# Redesigning a minibinder against a metal resistance protein

The target was a metal resistance protein from Alphaproteobacteria.

Target sequence: MIRQHSSHPAIITRLKRAEGHLRHVIGMIEAGRRCTEVAIQLQAVERVAATAKRVLIHDHIDHCLGRAGASDRSELHQLAKLL

Starting binder sequence: QSAVEILVKVFKKQENVAAGINAVEVFLAENPGITVSDAEIEELGAKFKEEFGATDAEVADFKQVVKEDSQ

Predicted structure:
Amino acid sequence: MIRQHSSHPAIITRLKRAEGHLRHVIGMIEAGRRCTEVAIQLQAVERVAATAKRVLIHDHIDHCLGRAGASDRSELHQLAKLL
Amino acid sequence: QSAVEILVKVFKKQENVAAGINAVEVFLAENPGITVSDAEIEELGAKFKEEFGATDAEVADFKQVVKEDSQ
Repeated sequence: MIRQHSSHPAIITRLKRAEGHLRHVIGMIEAGRRCTEVAIQLQAVERVAATAKRVLIHDHIDHCLGRAGASDRSELHQLAKLL
Repeated sequence: QSAVEILVKVFKKQENVAAGINAVEVFLAENPGITVSDAEIEELGAKFKEEFGATDAEVADFKQVVKEDSQ
């Protein structure tokens, strides 16, 4: 039986919050809002998505380490590059 | 100038609750010296529900963000 990662609901919640915010940013651009307003909001979206990525990668690494030698070393190296 | 007053100002500049929670997350990451007590977290949650129309789920999301980034 494949165990689900316990952090997936929290990752999904953060990503959905970022998705809603990004839709708002698109609407701001369509409405002709000022560049500085748009950029500040888009930066917030970017940072929240980056946090979700770090949580995802750390959770996967922790899962692999808990299973002692179960993971492909090449996969862990590729994930580390994304941090 | 309490953590409550600061975070309410950050949140209320935003145009919706999701943007508000994201702004608080970014603000706390940029200001690691700010600590928010459990009592302050509960006060903030109540304010967001009553003053900004946050749902119970949005309040739970907000509280988790503050706990992760300020304690």

All structures and binding changes described here were computed predictions, not experimental observations.

## Step 1: N22D

Predicted affinity after N22D stood far above that of the starting design, which had no reliable docking position. On binder helix 2, D22 formed a salt bridge with target R17, hydrogen-bonded to H21 and lay against V48. Replacing an amide with a carboxylate beside an arginine probably helped anchor the helix. This became the running best.

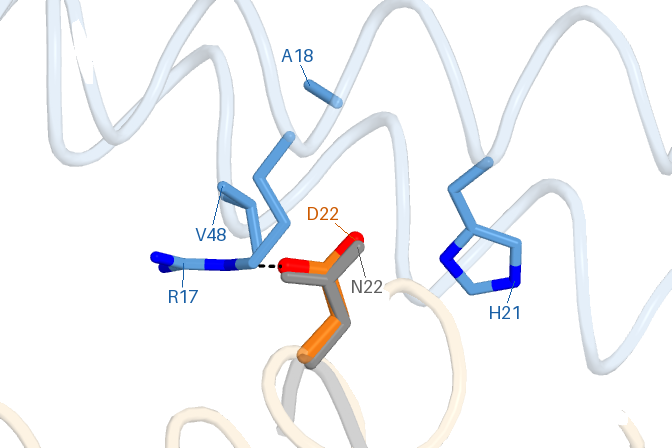
N22D with target R17, A18, H21 and V48, showing the old side chain in gray, the new one in orange and target residues in blue. Dashes in these pictures mark polar contacts in a single prediction; the text counts only contacts that most of the models share.

## Step 2: D61A

The prediction for D61A was that binding fell sharply. From binder helix 4, D61 had rested on target T13 and given R17 a second salt bridge. Alanine left no convincing complex, suggesting that R17 needed acidic partners from both helices. D61 stayed.

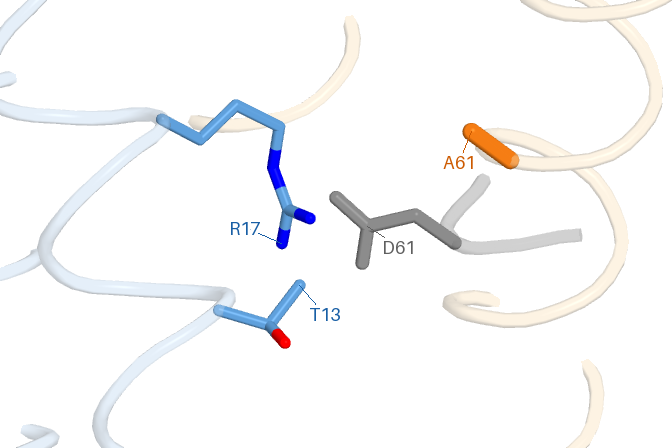
D61A with target T13 and R17.

## Step 3: Q14Y and V65Y

In the variant with Q14Y and V65Y, modelled binding was far weaker than in the running best. Binder loop residue Q14 had hydrogen-bonded to target Q41, while V65 on helix 4 only grazed target R17. With two bulky tyrosines, docking became uncertain. Either could have been responsible, and both were dropped.

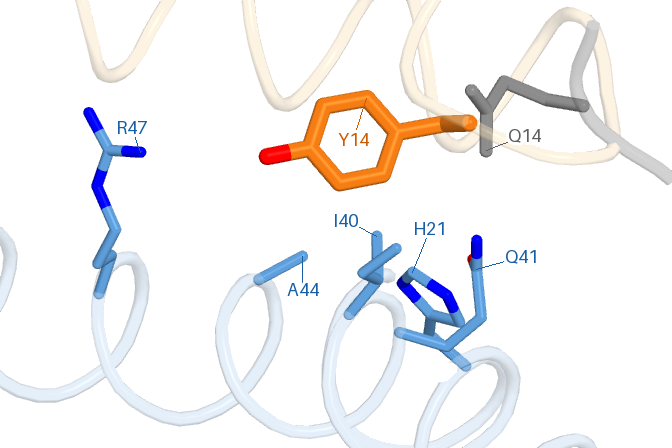
Q14Y with target H21, I40, Q41, A44 and R47.

## Step 4: D22Q and D61L

The calculation placed D22Q with D61L far below the running best. The pair removed both aspartates that bridged to target R17, and no dependable binding mode remained. Lost charge pairing was a plausible cause, though the two effects could not be separated. Neither change was kept.

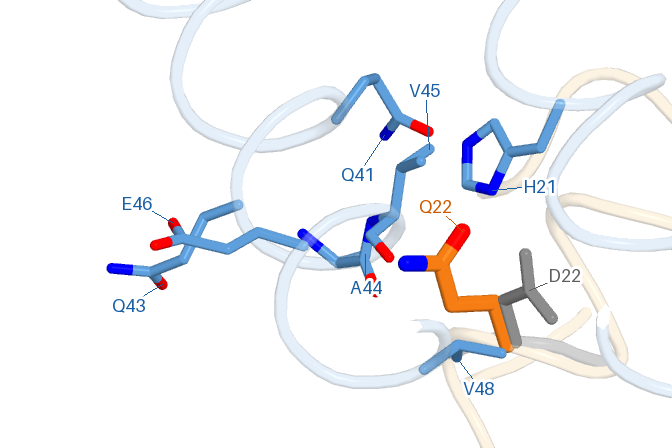
D22Q laid onto the earlier design's pose, with target residues including H21, Q41, A44 and V48.

## Step 5: E25Q

As a variant of the running best, E25Q was predicted to be a much weaker binder. E25 on binder helix 2 had formed salt bridges with both target R14 and R17. Glutamine is nearly the same size, yet it left the binder without a settled position, which pointed to the charge as the important feature. E25 was retained.

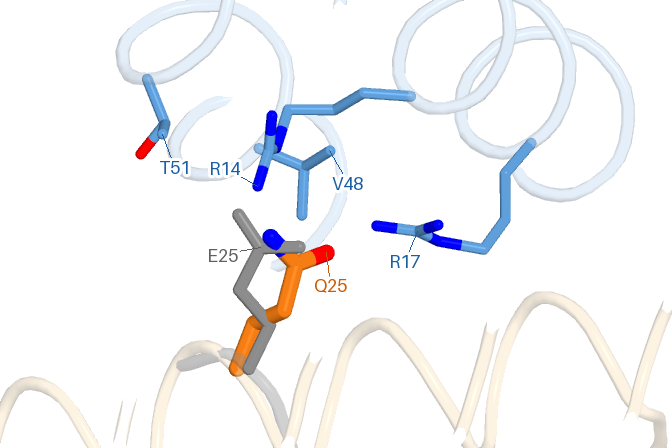
E25Q laid onto the earlier design's pose, with target R14, R17, V48 and T51.

## Step 6: A23M

With A23M built in, the binder was expected to be a tighter partner. A23 on helix 2 had made no consistent contact, whereas methionine reached far enough to brush target I40, Q41 and A44. Its flexible, nonpolar side chain probably covered some of this partly hydrophobic patch. A23M joined N22D in the running best.

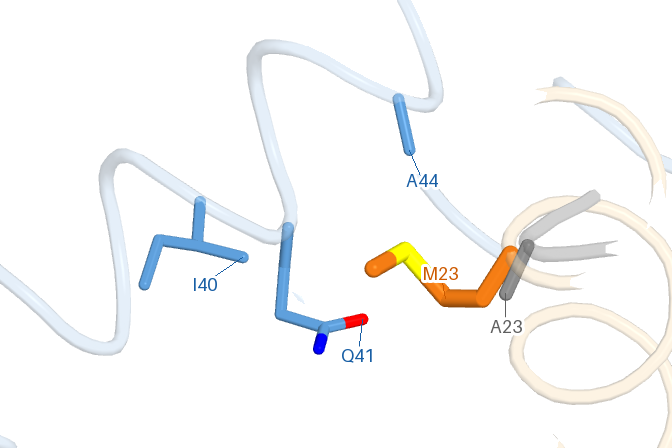
A23M with target I40, Q41 and A44.

## Step 7: E15L

Computed affinity after E15L fell far below that of the running best. Binder loop residue E15 had hydrogen-bonded to target H24 and paired with R33, despite the nearby negative charge of E37. Leucine kept only packing against H24, and binder N16 lost its own hydrogen bond to that histidine. These polar contacts apparently outweighed any relief from repulsion, and E15 stayed.

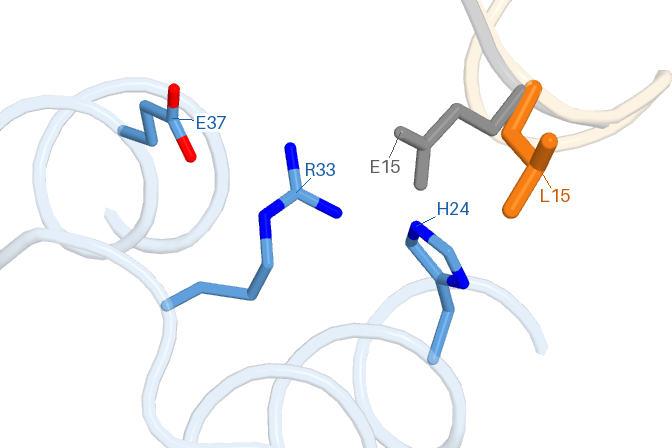
E15L with target H24, R33 and E37.

## Step 8: D22N

For the reversion D22N, the forecast was a steep drop in binding. Asparagine still hydrogen-bonded to target R17 and H21 and touched V48, but the salt bridge disappeared, as did the hydrogen bond from binder N16 to target H24. In this background, a neutral amide seemed a poor substitute for the charge. D22 was kept.

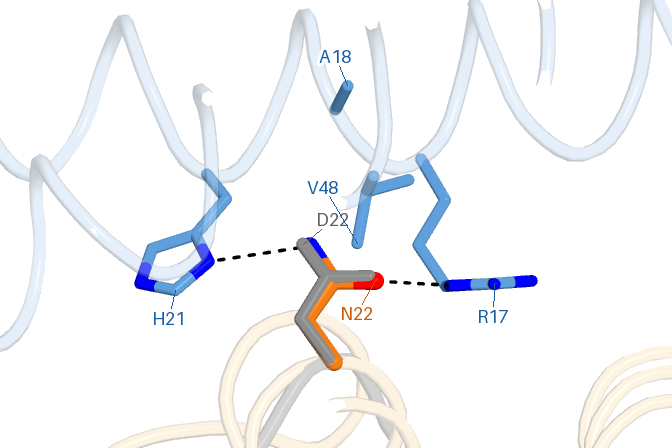
D22N with target R17, A18, H21 and V48.

## Step 9: D22P

In the D22P variant, the predicted hold on the target was far weaker than in the running best. Proline could not reproduce the polar contacts with target R17 and H21, and it may also have distorted helix 2. No credible complex emerged, and the change was discarded.

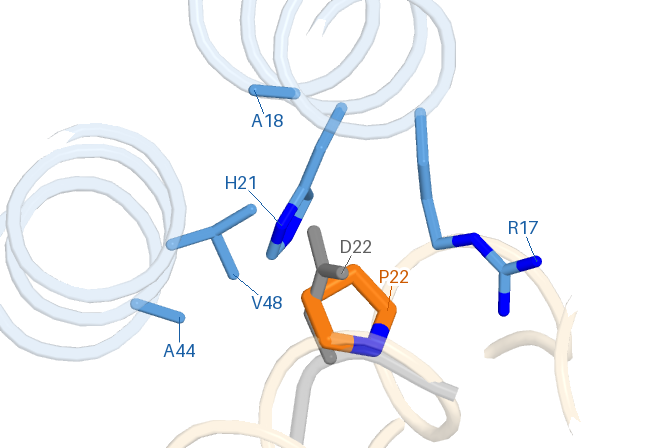
D22P with target R17, A18, H21, A44 and V48.

## Step 10: N16T

Modelling placed N16T above the running best. This binder loop position traded a hydrogen bond to target H24 for packing against it, and binder A18 gained contact with target R17. The branched threonine may have seated the loop and the adjoining helix more snugly. N16T was carried forward.

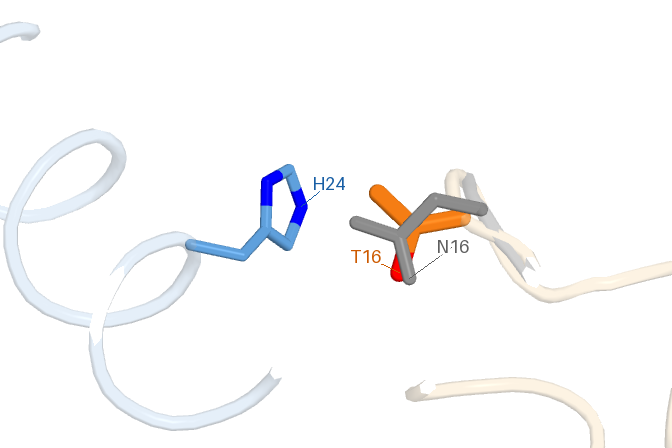
N16T with target H24.

## Step 11: D22Y

Compared with the running best, D22Y was a far weaker binder in the prediction. Aspartate had fitted among target R17, H21 and V48, but with tyrosine the binder could not be placed reliably. The ring was probably too large for that site, besides lacking the charge. D22 remained.

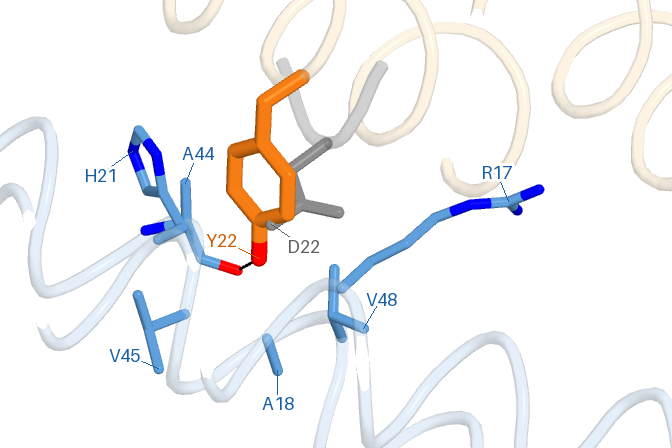
D22Y with target residues including R17, H21, A44 and V48.

## Step 12: Q64E and D69G

Introducing Q64E and D69G together gave the target a tighter predicted partner. Neither helix 4 position made a lasting target contact before or after, although binder D61 regained its packing against target T13. The contacts offered little further explanation, and neither change could be credited alone. Both entered the running best.

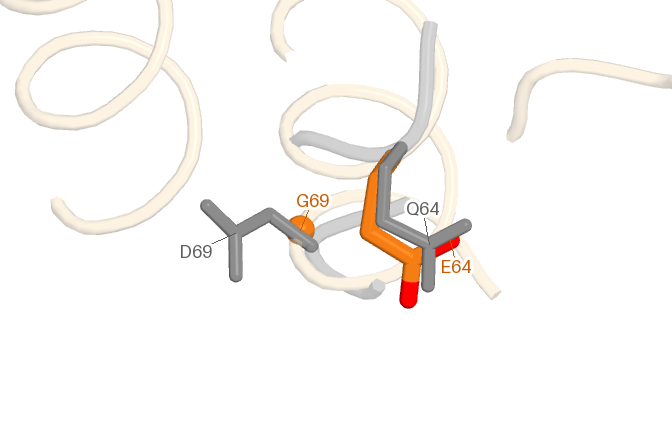
Q64E and D69G, with no target residue close enough to be drawn.

## Step 13: A18E

Predicted affinity after A18E stood about level with that of the running best. A18 on binder helix 2 had lain against target R17 and H21. Glutamate kept both contacts and added G20, but formed no salt bridge with the arginine, perhaps explaining why the extra charge brought no gain. It was not adopted.

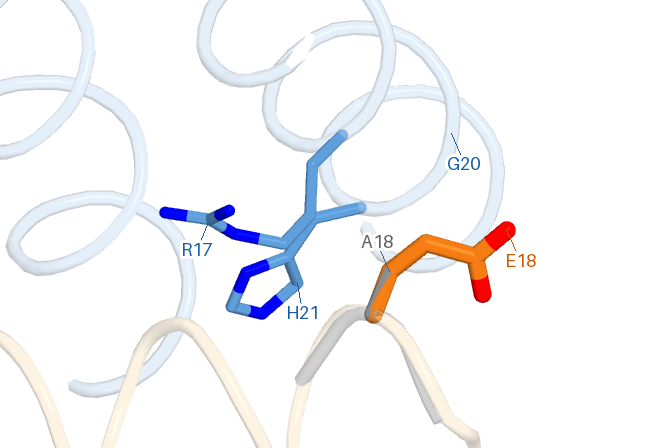
Binder A18E with target R17, G20 and H21.

## Step 14: E25K

The computed verdict on E25K was a large loss of binding. Lysine put a positive charge where glutamate had bridged target R14 and R17, and the binder no longer docked convincingly. Together with E25Q, this argued that the arginine pair needed an acid opposite it. The change was rejected.

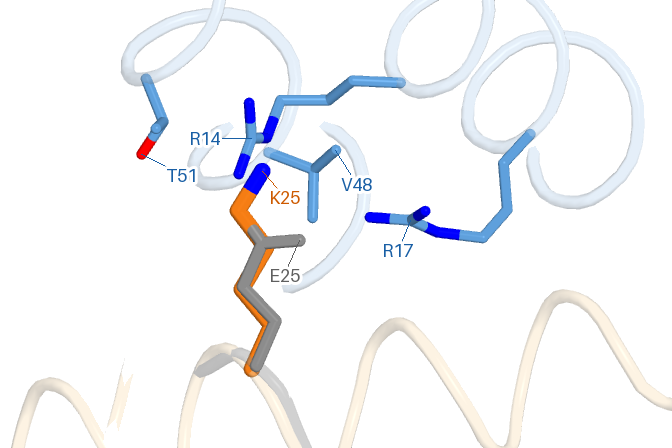
E25K laid onto the earlier design's pose, with target R14, R17, V48 and T51.

## Step 15: A18D

In the A18D variant, modelled binding was about as strong as in the running best. Like glutamate, aspartate added target G20 to the contacts with R17 and H21 without forming a salt bridge. The shorter acid offered no evident advantage, so alanine stayed.

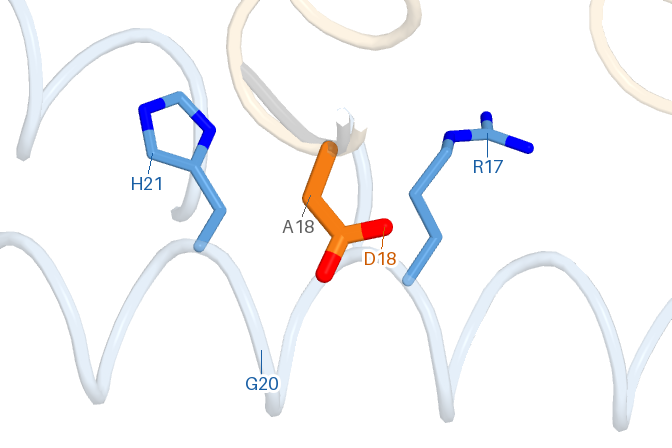
Binder A18D with target R17, G20 and H21.

## Step 16: D61E

The prediction put D61E roughly level with the running best. Glutamate preserved both the packing against target T13 and the salt bridge with R17. Set beside D61A, this suggested that charge mattered more here than exact length. The running best kept D61.

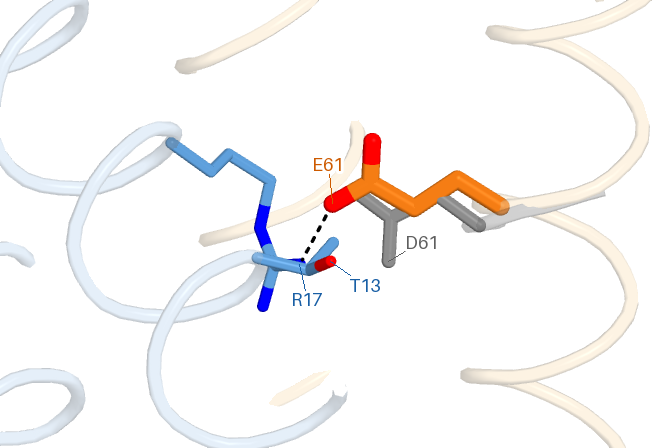
D61E with target T13 and R17.

## Step 17: A18N

As a variant of the running best, A18N was computed to bind about equally well. Asparagine touched target R17, G20 and H21, just as the two acids had, so this binder position appeared indifferent to the choice of acid or amide. The change was not taken up.

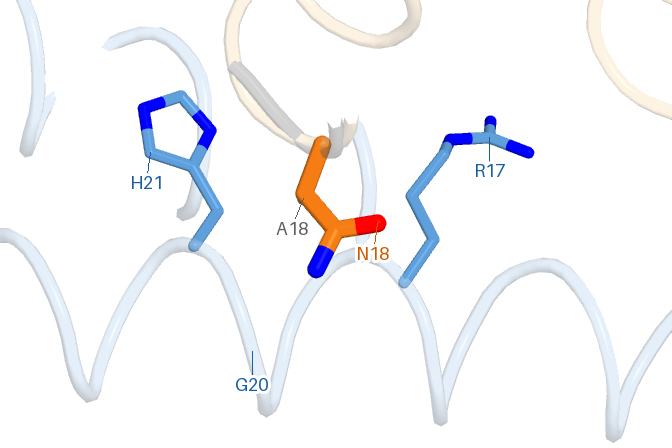
Binder A18N with target R17, G20 and H21.

## Step 18: V26Q

With V26Q in place, the binder was expected to be a looser partner. V26 on helix 2 had rested against target A44 and R47. Glutamine kept those contacts and added hydrogen bonds to target Q43 and R47, but these may not have repaid the cost of partly burying a polar group. Valine was retained.

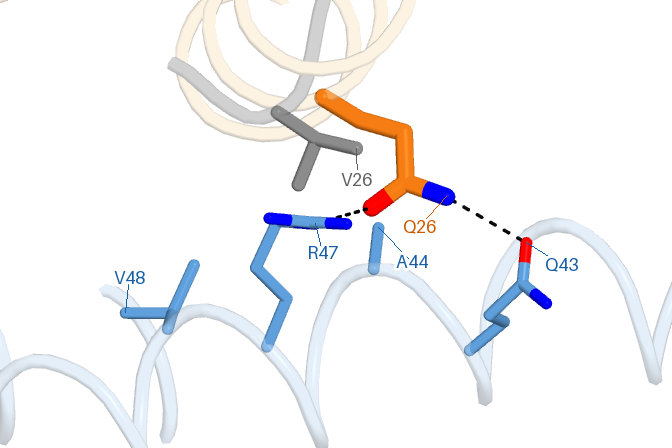
V26Q with target Q43, A44, R47 and V48.

## Step 19: A18S and D22N

Predicted affinity after A18S with D22N stood about level with that of the running best. Serine kept alanine's contacts with target R17 and H21, while N22 hydrogen-bonded to both but lacked the salt bridge. D22N had been very costly in step 8, and the contacts did not explain the difference. Either serine or the changes adopted since then might have compensated. The pair was not kept.

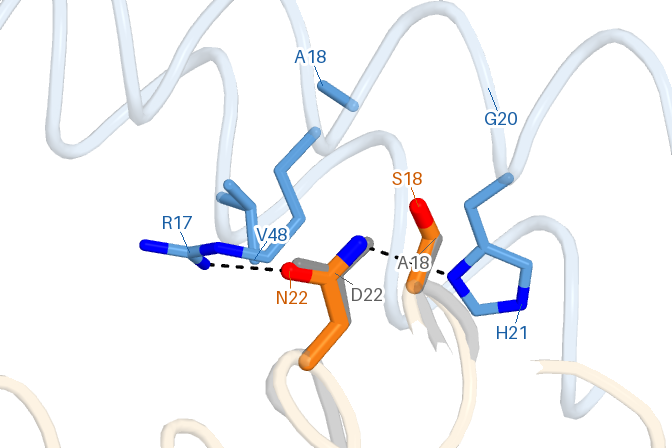
Binder D22N and A18S with target R17, A18, G20, H21 and V48.

## The final design and what the target wants

The best design combined N16T, N22D, A23M, Q64E and D69G. It had a confidently modelled interface and was predicted to bind far better than the starting design.

Final binder sequence: QSAVEILVKVFKKQETVAAGIDMVEVFLAENPGITVSDAEIEELGAKFKEEFGATDAEVADFKEVVKEGSQ

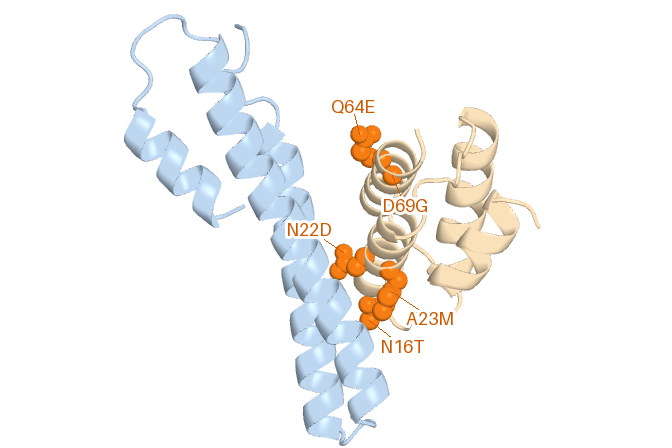
The final complex, with the target in pale blue, the binder in pale orange and side chains that differ from the start as orange spheres.

Above all, the predictions favored acids facing the target's arginines. Binder D22, E25 and D61 converged on target R17, with E25 also reaching R14. Position 25 did best as glutamate, and position 61 accepted either acid. Position 22 favored aspartate, which also hydrogen-bonded to target H21, although asparagine was tolerated in one later combination. Binder E30 and E68 paired with target R47 and R14, respectively, but were never varied.

Beside this charged cluster, the predictions favored nonpolar side chains at binder positions 23 and 26, around target A44. In the binder loop, they preferred glutamate at 15, facing target H24 and R33, and threonine at 16 against H24, while Q14 supplied a hydrogen bond to target Q41. Binder position 18 accepted several polar residues without benefit.

The changes to avoid, by these predictions, were removing the acid at binder position 15, 25 or 61, putting proline or a bulky ring at 22, and trading valine at 26 for a polar amide, even one that made more hydrogen bonds.